Side-chain substitutions in a helical minibinder against a DUF35 domain-containing protein

A surface that mixes aromatic rings, charged side chains and exposed backbone poses an awkward chemical problem: a binder has to cover the nonpolar parts without leaving polar groups cut off from water and unpaired. The site considered here, formed by strands and loops of a DUF35 domain-containing protein from Comamonas serinivorans, was such a surface. All structures and binding outcomes below came from computation, and none was measured.

Target sequence: MPTSGAAPQAPASPAAPAAVQPLTREQALAPQARGARVRWWGGVDRVEADDAGRDCFTLRWGDTDADGWVQWPRDDRGLHPVVACGPGHYPRQLVQPFTLLHIEGRVVGTATVWGVPAPVLEIEVLERASDCLASETDWVKHPQCRSGRLLPE

Starting binder sequence: MSEEEQRELIDAAWQDYFDYLNDKQDIAKEYGLTPEQIQKLYRVIREGDEEDLKKLLSKFKPYSEEEKEEVIKAMKRNLSALREMLKKKAQ

Backbone model:
């Protein structure tokens, strides 16, 4: 029985990607979660590029409640790691430590981060939280104002 | 300092940051802001000043001047300490 997934309602809409599943970080560690698509918030702990120049983020996960608020962990010092890898290199000024990211991705594996199991995502959509003043909407002049979809260079 | 000791300091900084973010969300809920609106506030909370925050709040809904002052006071509570902590950990 579907629990809160909504069917697309607009027949003229472009074809949608496969539905996002409401998995927690812990559920995404299971082998059965491989291939599932999730949409999660995370804070950037660090960014590391591989030899091919593809960036992988080590993130600290935050769960989203039903009203859209993020429940950041209060008592584990953020030891809920997620690894999320994109298809290329992202501008470093936009993905600094403590930057908040909203990530849609596919579970492709697990890793160990600081001795803690972490799901590994292949990033499909990366969205950055804006951290600028509302009056600074010219993202060309103010990279910190860039919100929404972030693409690799 | 050992790698384990450095990790513990970083973890503590994240805990303070998460507590700060959760506190700001609780304040935002009390004053009628939405999750989308708080995303726009993150830089102003972290690096902006009181005038910038007042300008941003005025775009979200018609706050009285007293309400704006109360929101600003609540959001500034740990701002200086958090700014210093985040600066240190971003190095």
């Amino acid at each position: 029985m579907p629990t809160s997934g909504a069917a697309p309602q607009a027949p003229a809409s472009p074809a949608a990607p496969a539905a996002v599943q409401p998995l927690t970080r812990e559920q995404a560690l299971a082998p059965q979660a491989r291939g599932a698509r999730v949409r999660w918030w995370g804070g950037v702990d660090r960014v590391e590029a591989d030899d091919a120049g593809r960036d992988c983020f080590t993130l600290r996960w935050g769960d989203t409640d039903a009203d859209g608020w993020v429940q950041w962990p209060r008592d584990d010092r953020g030891l809920h790691p997620v690894v999320a890898c994109g298809p290329g290199h992202y501008p470093r000024q936009l993905v600094q430590p403590f930057t908040l990211l909203h990530i849609e991705g596919r579970v492709v594996g697990t890793a160990t981060v600081w001795g803690v199991p972490a799901p590994v995502l292949e990033i499909e959509v990366l969205e950055r939280a804006s951290d600028c003043l509302a009056s600074e909407t010219d993202w060309v002049k103010h990279p910190q104002c860039r919100s929404g979809r972030l693409l690799p260079e | 300092m050992s790698e384990e000791e450095q990790r513990e300091l970083i973890d503590a900084a994240w805990q303070d940051y998460f507590d700060y973010l959760n506190d700001k969300q609780d304040i935002a809920k009390e004053y009628g802001l939405t999750p989308e609106q708080i995303q726009k506030l993150y830089r102003v909370i972290r690096e902006g000043d009181e005038e910038d925050l007042k300008k941003l709040l005025s775009k979200f809904k018609p706050y009285s001047e007293e309400e704006k002052e109360e929101v600003i006071k609540a959001m500034k509570r740990n701002l200086s300490a958090l700014r210093e902590m985040l600066k240190k950990k971003a190095q």

The 91-residue binder met the target mainly through helix 1, with further contacts from helices 2 and 4. Each mutant was made from, and compared with, the best design up to that point, called the parent. All substitutions were in the binder.

The Arg7Leu/Asp11Lys mutant was predicted to bind far worse than the parent. In helix 1, Arg7 had rested against target Trp114, close to the like charge of target Arg46, while Asp11 had formed a salt bridge with target Arg60. The mutant could not be placed reliably on the target. Lysine probably turned the attraction to Arg60 into repulsion, although the two substitutions were not separated.

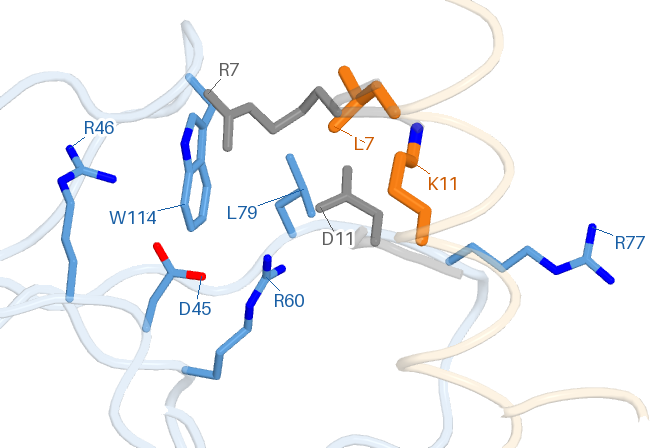
Arg7Leu and Asp11Lys, with old side chains in gray, new ones in orange, and target residues including Arg46, Arg60 and Trp114 in blue. Each close-up shows one of several predicted models, with close polar atoms joined by dashes; some don't hold up in repeat predictions, and the text doesn't count them.

With Tyr17Pro, predicted affinity fell steeply. Tyr17 had lain against target Phe98 and hydrogen-bonded to its backbone, and no dependable complex emerged for the mutant. Proline offers neither an aromatic ring nor a hydroxyl, and it lacks the amide hydrogen needed within a helix, so lost contacts and distortion of helix 1 were both plausible causes.

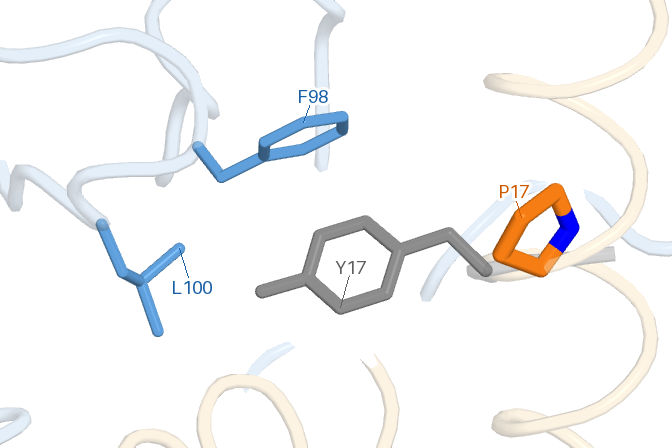
Tyr17Pro beside target Phe98 and Leu100.

The Trp14Met/Asn22Trp mutant scored far below the parent. In helix 1, Trp14 had covered target Gly43, Val44, Arg60 and Phe98 and hydrogen-bonded to Asp45. Binder Asn22 had fitted against target Trp72 and Arg74, with a hydrogen bond to the Trp72 backbone. The mutant's binding geometry was uncertain. Methionine cannot reproduce the flat face or the NH donor of an indole, and tryptophan may have been too bulky for position 22.

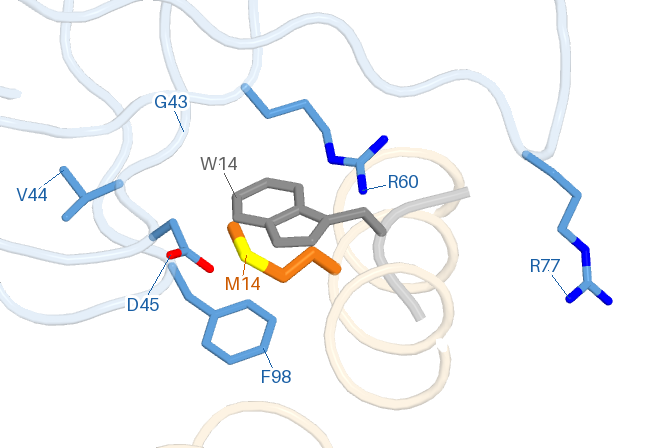
Trp14Met among target residues including Val44, Asp45, Arg60 and Phe98.

Trp14Arg together with Gln15Asn was predicted to be very harmful, and left the binder without a well-defined position. Binder Gln15 had only grazed target Pro73, Arg74 and Asp75, which made loss of the extensively packed Trp14 the likelier cause. Arginine can donate hydrogen bonds, but it would bring a positive charge near target Arg60 and supply much less nonpolar surface.

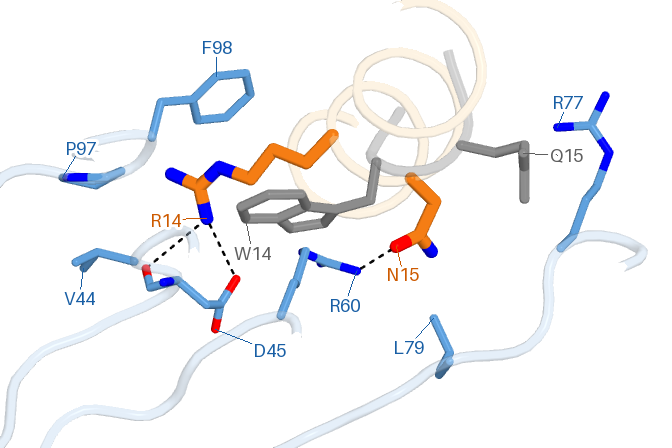
Trp14Arg and Gln15Asn with target residues including Asp45, Arg60, Arg77 and Phe98.

Predicted affinity fell sharply for Trp14Asn/Asn22Tyr, and no new contacts could be assigned with confidence. Asparagine was probably too small and polar to replace the indole between target Val44, Arg60 and Phe98. Tyrosine, whose hydroxyl lies far from the helix, was unlikely to preserve the short-reach hydrogen bond from binder Asn22 to target Trp72. Either change could have accounted for the result.

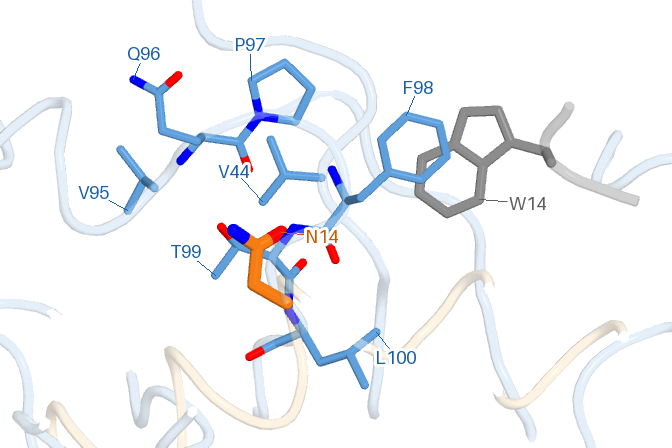
Trp14Asn, laid onto the parent's pose, with target residues including Val44, Pro97 and Phe98.

The Gln25Leu mutant was predicted to bind much worse. Gln25, further along helix 1, had leaned on target Trp69 and hydrogen-bonded to the backbone of target Val70, whereas the mutant had no convincing docked arrangement. Leucine is of similar size and could in principle pack against a tryptophan, but it is branched and cannot pair with a backbone polar group. This single substitution therefore suggested that the glutamine amide mattered.

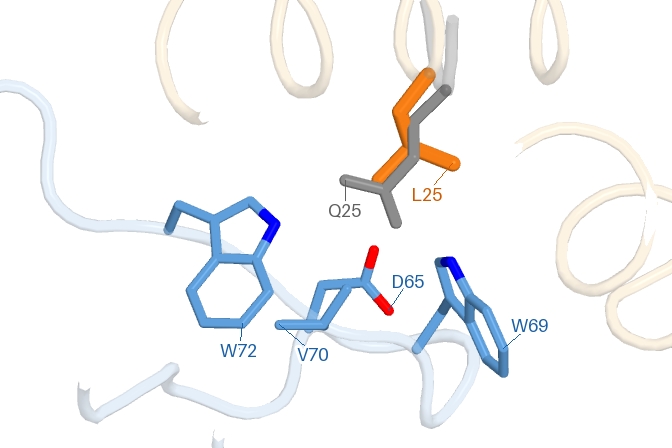
Gln25Leu near target Trp69, Val70 and Trp72.

Pro35Lys combined with Lys59Glu scored far below the parent and gave no trustworthy model of the complex. Pro35 in helix 2 had sat against target Gly68 and Trp69, while Lys59 in helix 3 had no persistent contact with the target. A long, charged lysine may have suited that spot less well than a compact ring, though an indirect effect of the charge reversal at position 59 could not be excluded.

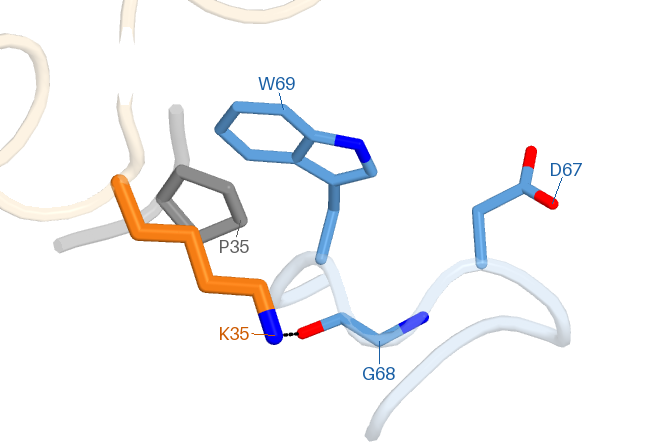
Pro35Lys next to target Asp67, Gly68 and Trp69.

The Ala28Pro/Pro35Phe pair was predicted to be strongly harmful. Both original residues had touched target Trp69, and the mutant's placement was unresolved. Proline at position 28 probably disturbed helix 1, and phenylalanine at position 35 may have crowded target Gly68 and Trp69.

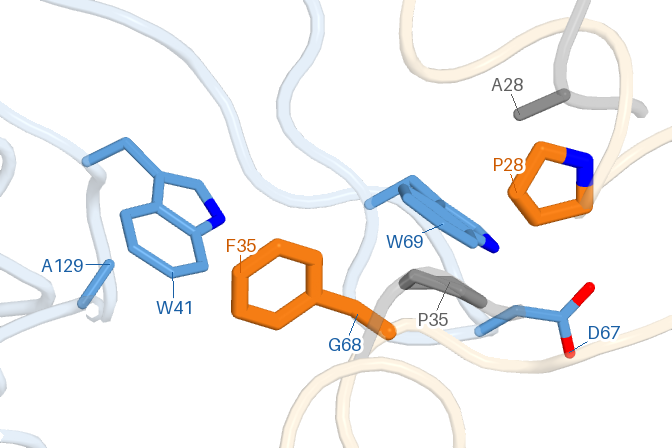
Ala28Pro and Pro35Phe with target residues including Trp41, Gly68 and Trp69.

The Gln15Phe/Pro35Ala mutant was predicted to bind worse. Phe15 lay against target Arg74 and Asp75, which the glutamine had only brushed, and Ala35 kept the contacts with target Gly68 and Trp69. Elsewhere, binder Asp19 gained a salt bridge to target Arg74, and binder Tyr17 lost its hydrogen bond to target Phe98. These mixed changes did not identify a cause, although a small residue at position 35 appeared compatible with the binding geometry. The starting design remained the parent.

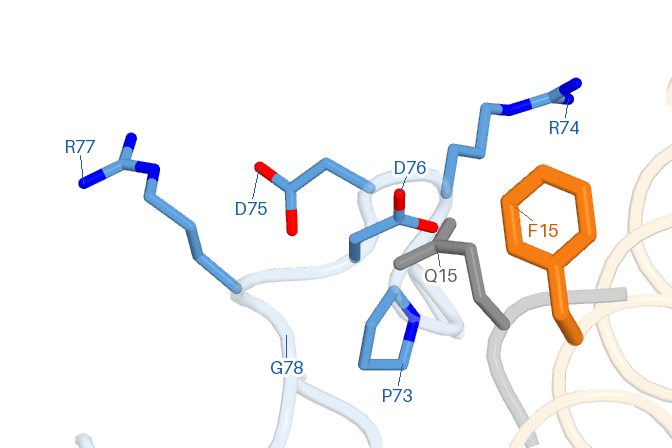
Gln15Phe beside the target segment that includes Pro73, Arg74 and Asp75.

With Asp11Leu, predicted affinity dropped far below that of the parent, and the binder's orientation became uncertain. Leucine removed the salt bridge to target Arg60 without introducing a positive charge. Taken with the earlier mutant containing Asp11Lys, this suggested that losing the carboxylate was damaging even without added repulsion.

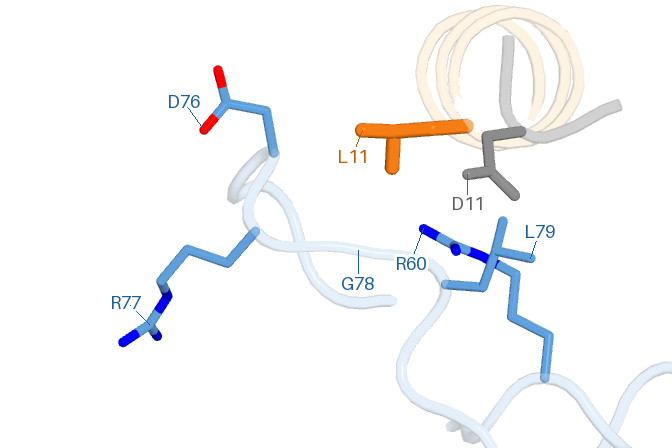
Asp11Leu with target residues including Arg60, Arg77 and Leu79.

The Val71Ile mutant was predicted to bind better and became the parent. Neither valine nor isoleucine at this helix 4 position made a lasting contact with the target, so direct contacts did not explain the gain. The binder did shift on the target, and the extra methylene group may have acted by adjusting how its helices packed together.

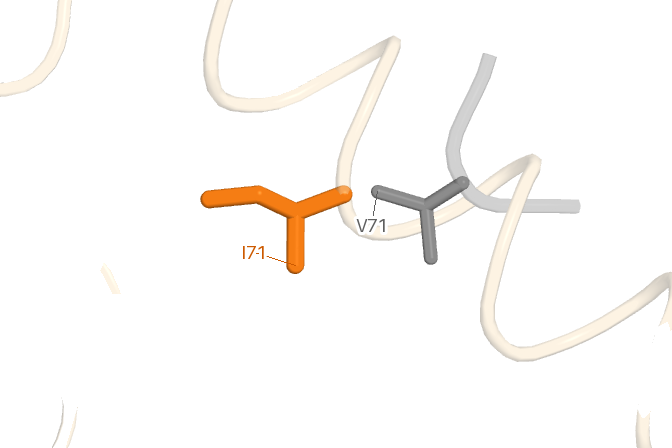
Val71Ile, with no target residue close enough to be drawn.

Arg46Ala was predicted to be helpful and was carried forward with Val71Ile. In the parent, binder Arg46 in helix 2 had contacted target Cys132. The binder moved again on substitution, and Ala46 settled against target Leu133. A methyl group plausibly allowed a closer approach to this nonpolar loop residue than a long, charged chain did. The hydrogen bond from binder Tyr17 to target Phe98 was lost, suggesting that it was dispensable in this arrangement.

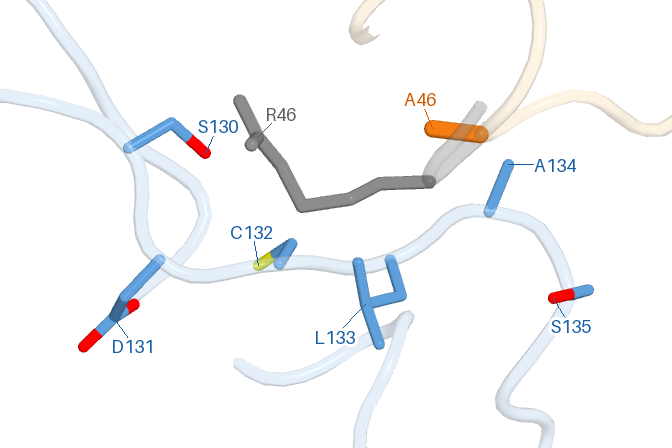
Arg46Ala beside target residues including Cys132, Leu133 and Ala134.

The Asp19Thr/Leu79Met mutant scored about level with the parent and was not retained. Asp19 in helix 1 had made only glancing contact with target Arg74, and threonine had no steady partner. In helix 4, Met79 lay against target Leu133 as leucine had. Binder Tyr17 regained its hydrogen bond, but the hydrogen bond from binder Gln15 to the target Pro73 backbone disappeared, as did the salt bridge from binder Asp26 to target Arg74 and the contact of binder Ala46 with Leu133. The gains and losses may have offset one another.

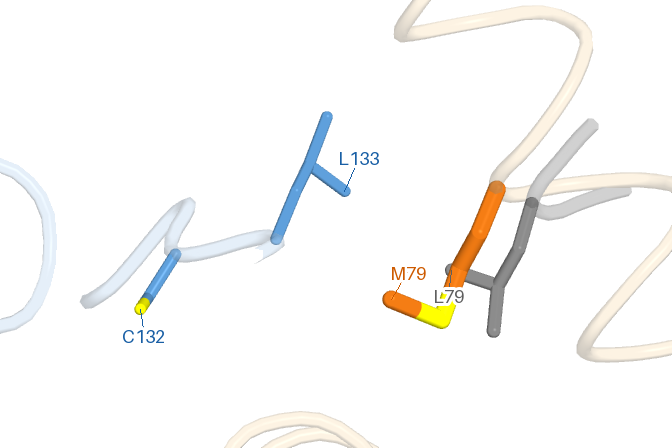
Leu79Met near target Cys132 and Leu133.

Predicted affinity rose with Arg43Gln/Met85Phe, and both substitutions passed into the parent. Position 43 in helix 2 stayed peripheral, with arginine skimming target Ser147 and glutamine skimming target Leu133. In helix 4, Met85 had made no consistent contact, whereas Phe85 reached target Phe98. The added aromatic packing was the more obvious explanation, but neither substitution was tested alone.

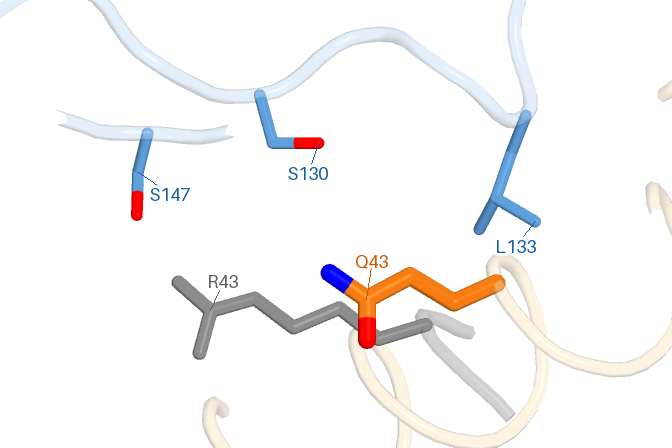
Arg43Gln with target Ser130, Leu133 and Ser147.

The Ala13Leu/Ala28Gly mutant scored above the parent and replaced it. Position 13 in helix 1 contacted target Phe98 before and after, with leucine offering more nonpolar surface to the ring. Gly28 largely gave up the contact that alanine had made with target Trp69. Nearby, binder Gln25 and Pro35 gained packing against target Val70 and Gly68, respectively, while binder Lys29 came close to the like charge of target Arg74. Fuller coverage of Phe98 or closer seating around Trp69 could have produced the gain, and the two could not be distinguished.

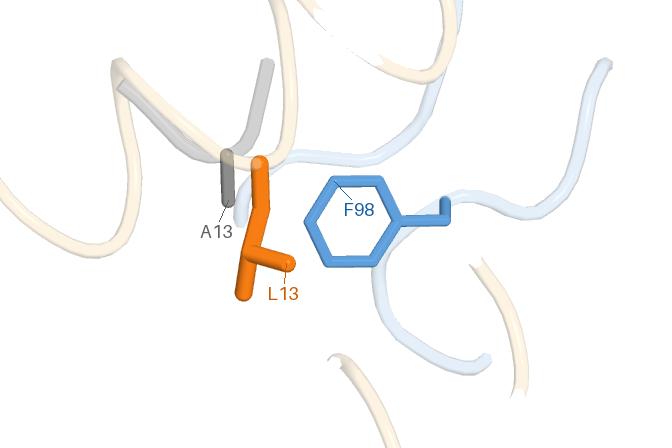
Ala13Leu against target Phe98.

This mutant was the best design overall and was predicted to bind far better than the starting design, with a confidently modelled interface. It carried Ala13Leu, Ala28Gly, Arg43Gln, Arg46Ala, Val71Ile and Met85Phe.

Final binder sequence: MSEEEQRELIDALWQDYFDYLNDKQDIGKEYGLTPEQIQKLYQVIAEGDEEDLKKLLSKFKPYSEEEKEEIIKAMKRNLSALREFLKKKAQ

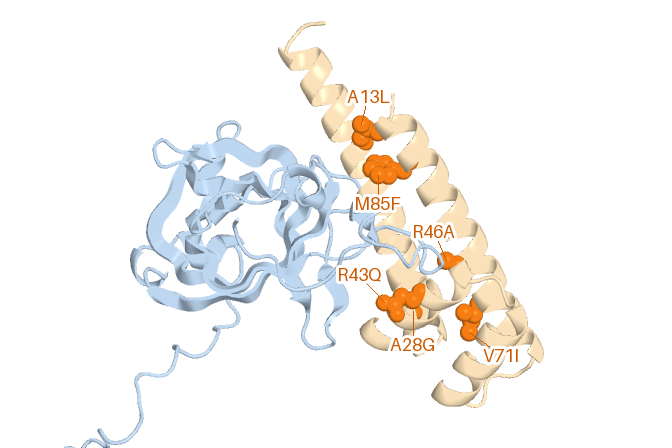
The whole final complex, with the target in pale blue, the binder in pale orange and the side chains that differ from the start as orange spheres.

The predictions favored a binder whose helix 1 combined aromatic packing with well-placed polar groups. Single substitutions supported an acid at position 11 for target Arg60 and a glutamine at position 25 for the target Val70 backbone. Binder Trp14, facing target Val44, Asp45 and Phe98, and binder Asn22, facing target Trp72, also appeared worth keeping, although they were changed only in double mutants. So did binder Tyr17, which was tested only against proline. Binder Phe18 and Leu21 on target Trp72, and binder Asp26 opposite target Arg74, belonged to the same face but were never varied.

Around this core, the predictions favored large nonpolar side chains at binder positions 13 and 85 beside target Phe98, each judged alongside a second substitution. They also favored alanine at position 46 against target Leu133, a compact residue such as proline at position 35 against target Trp69, and isoleucine at position 71 away from the interface. They disfavored proline within helix 1, leucine in place of the polar groups at positions 11 and 25, and combinations that removed Trp14 or put a long or bulky side chain at position 22 or 35.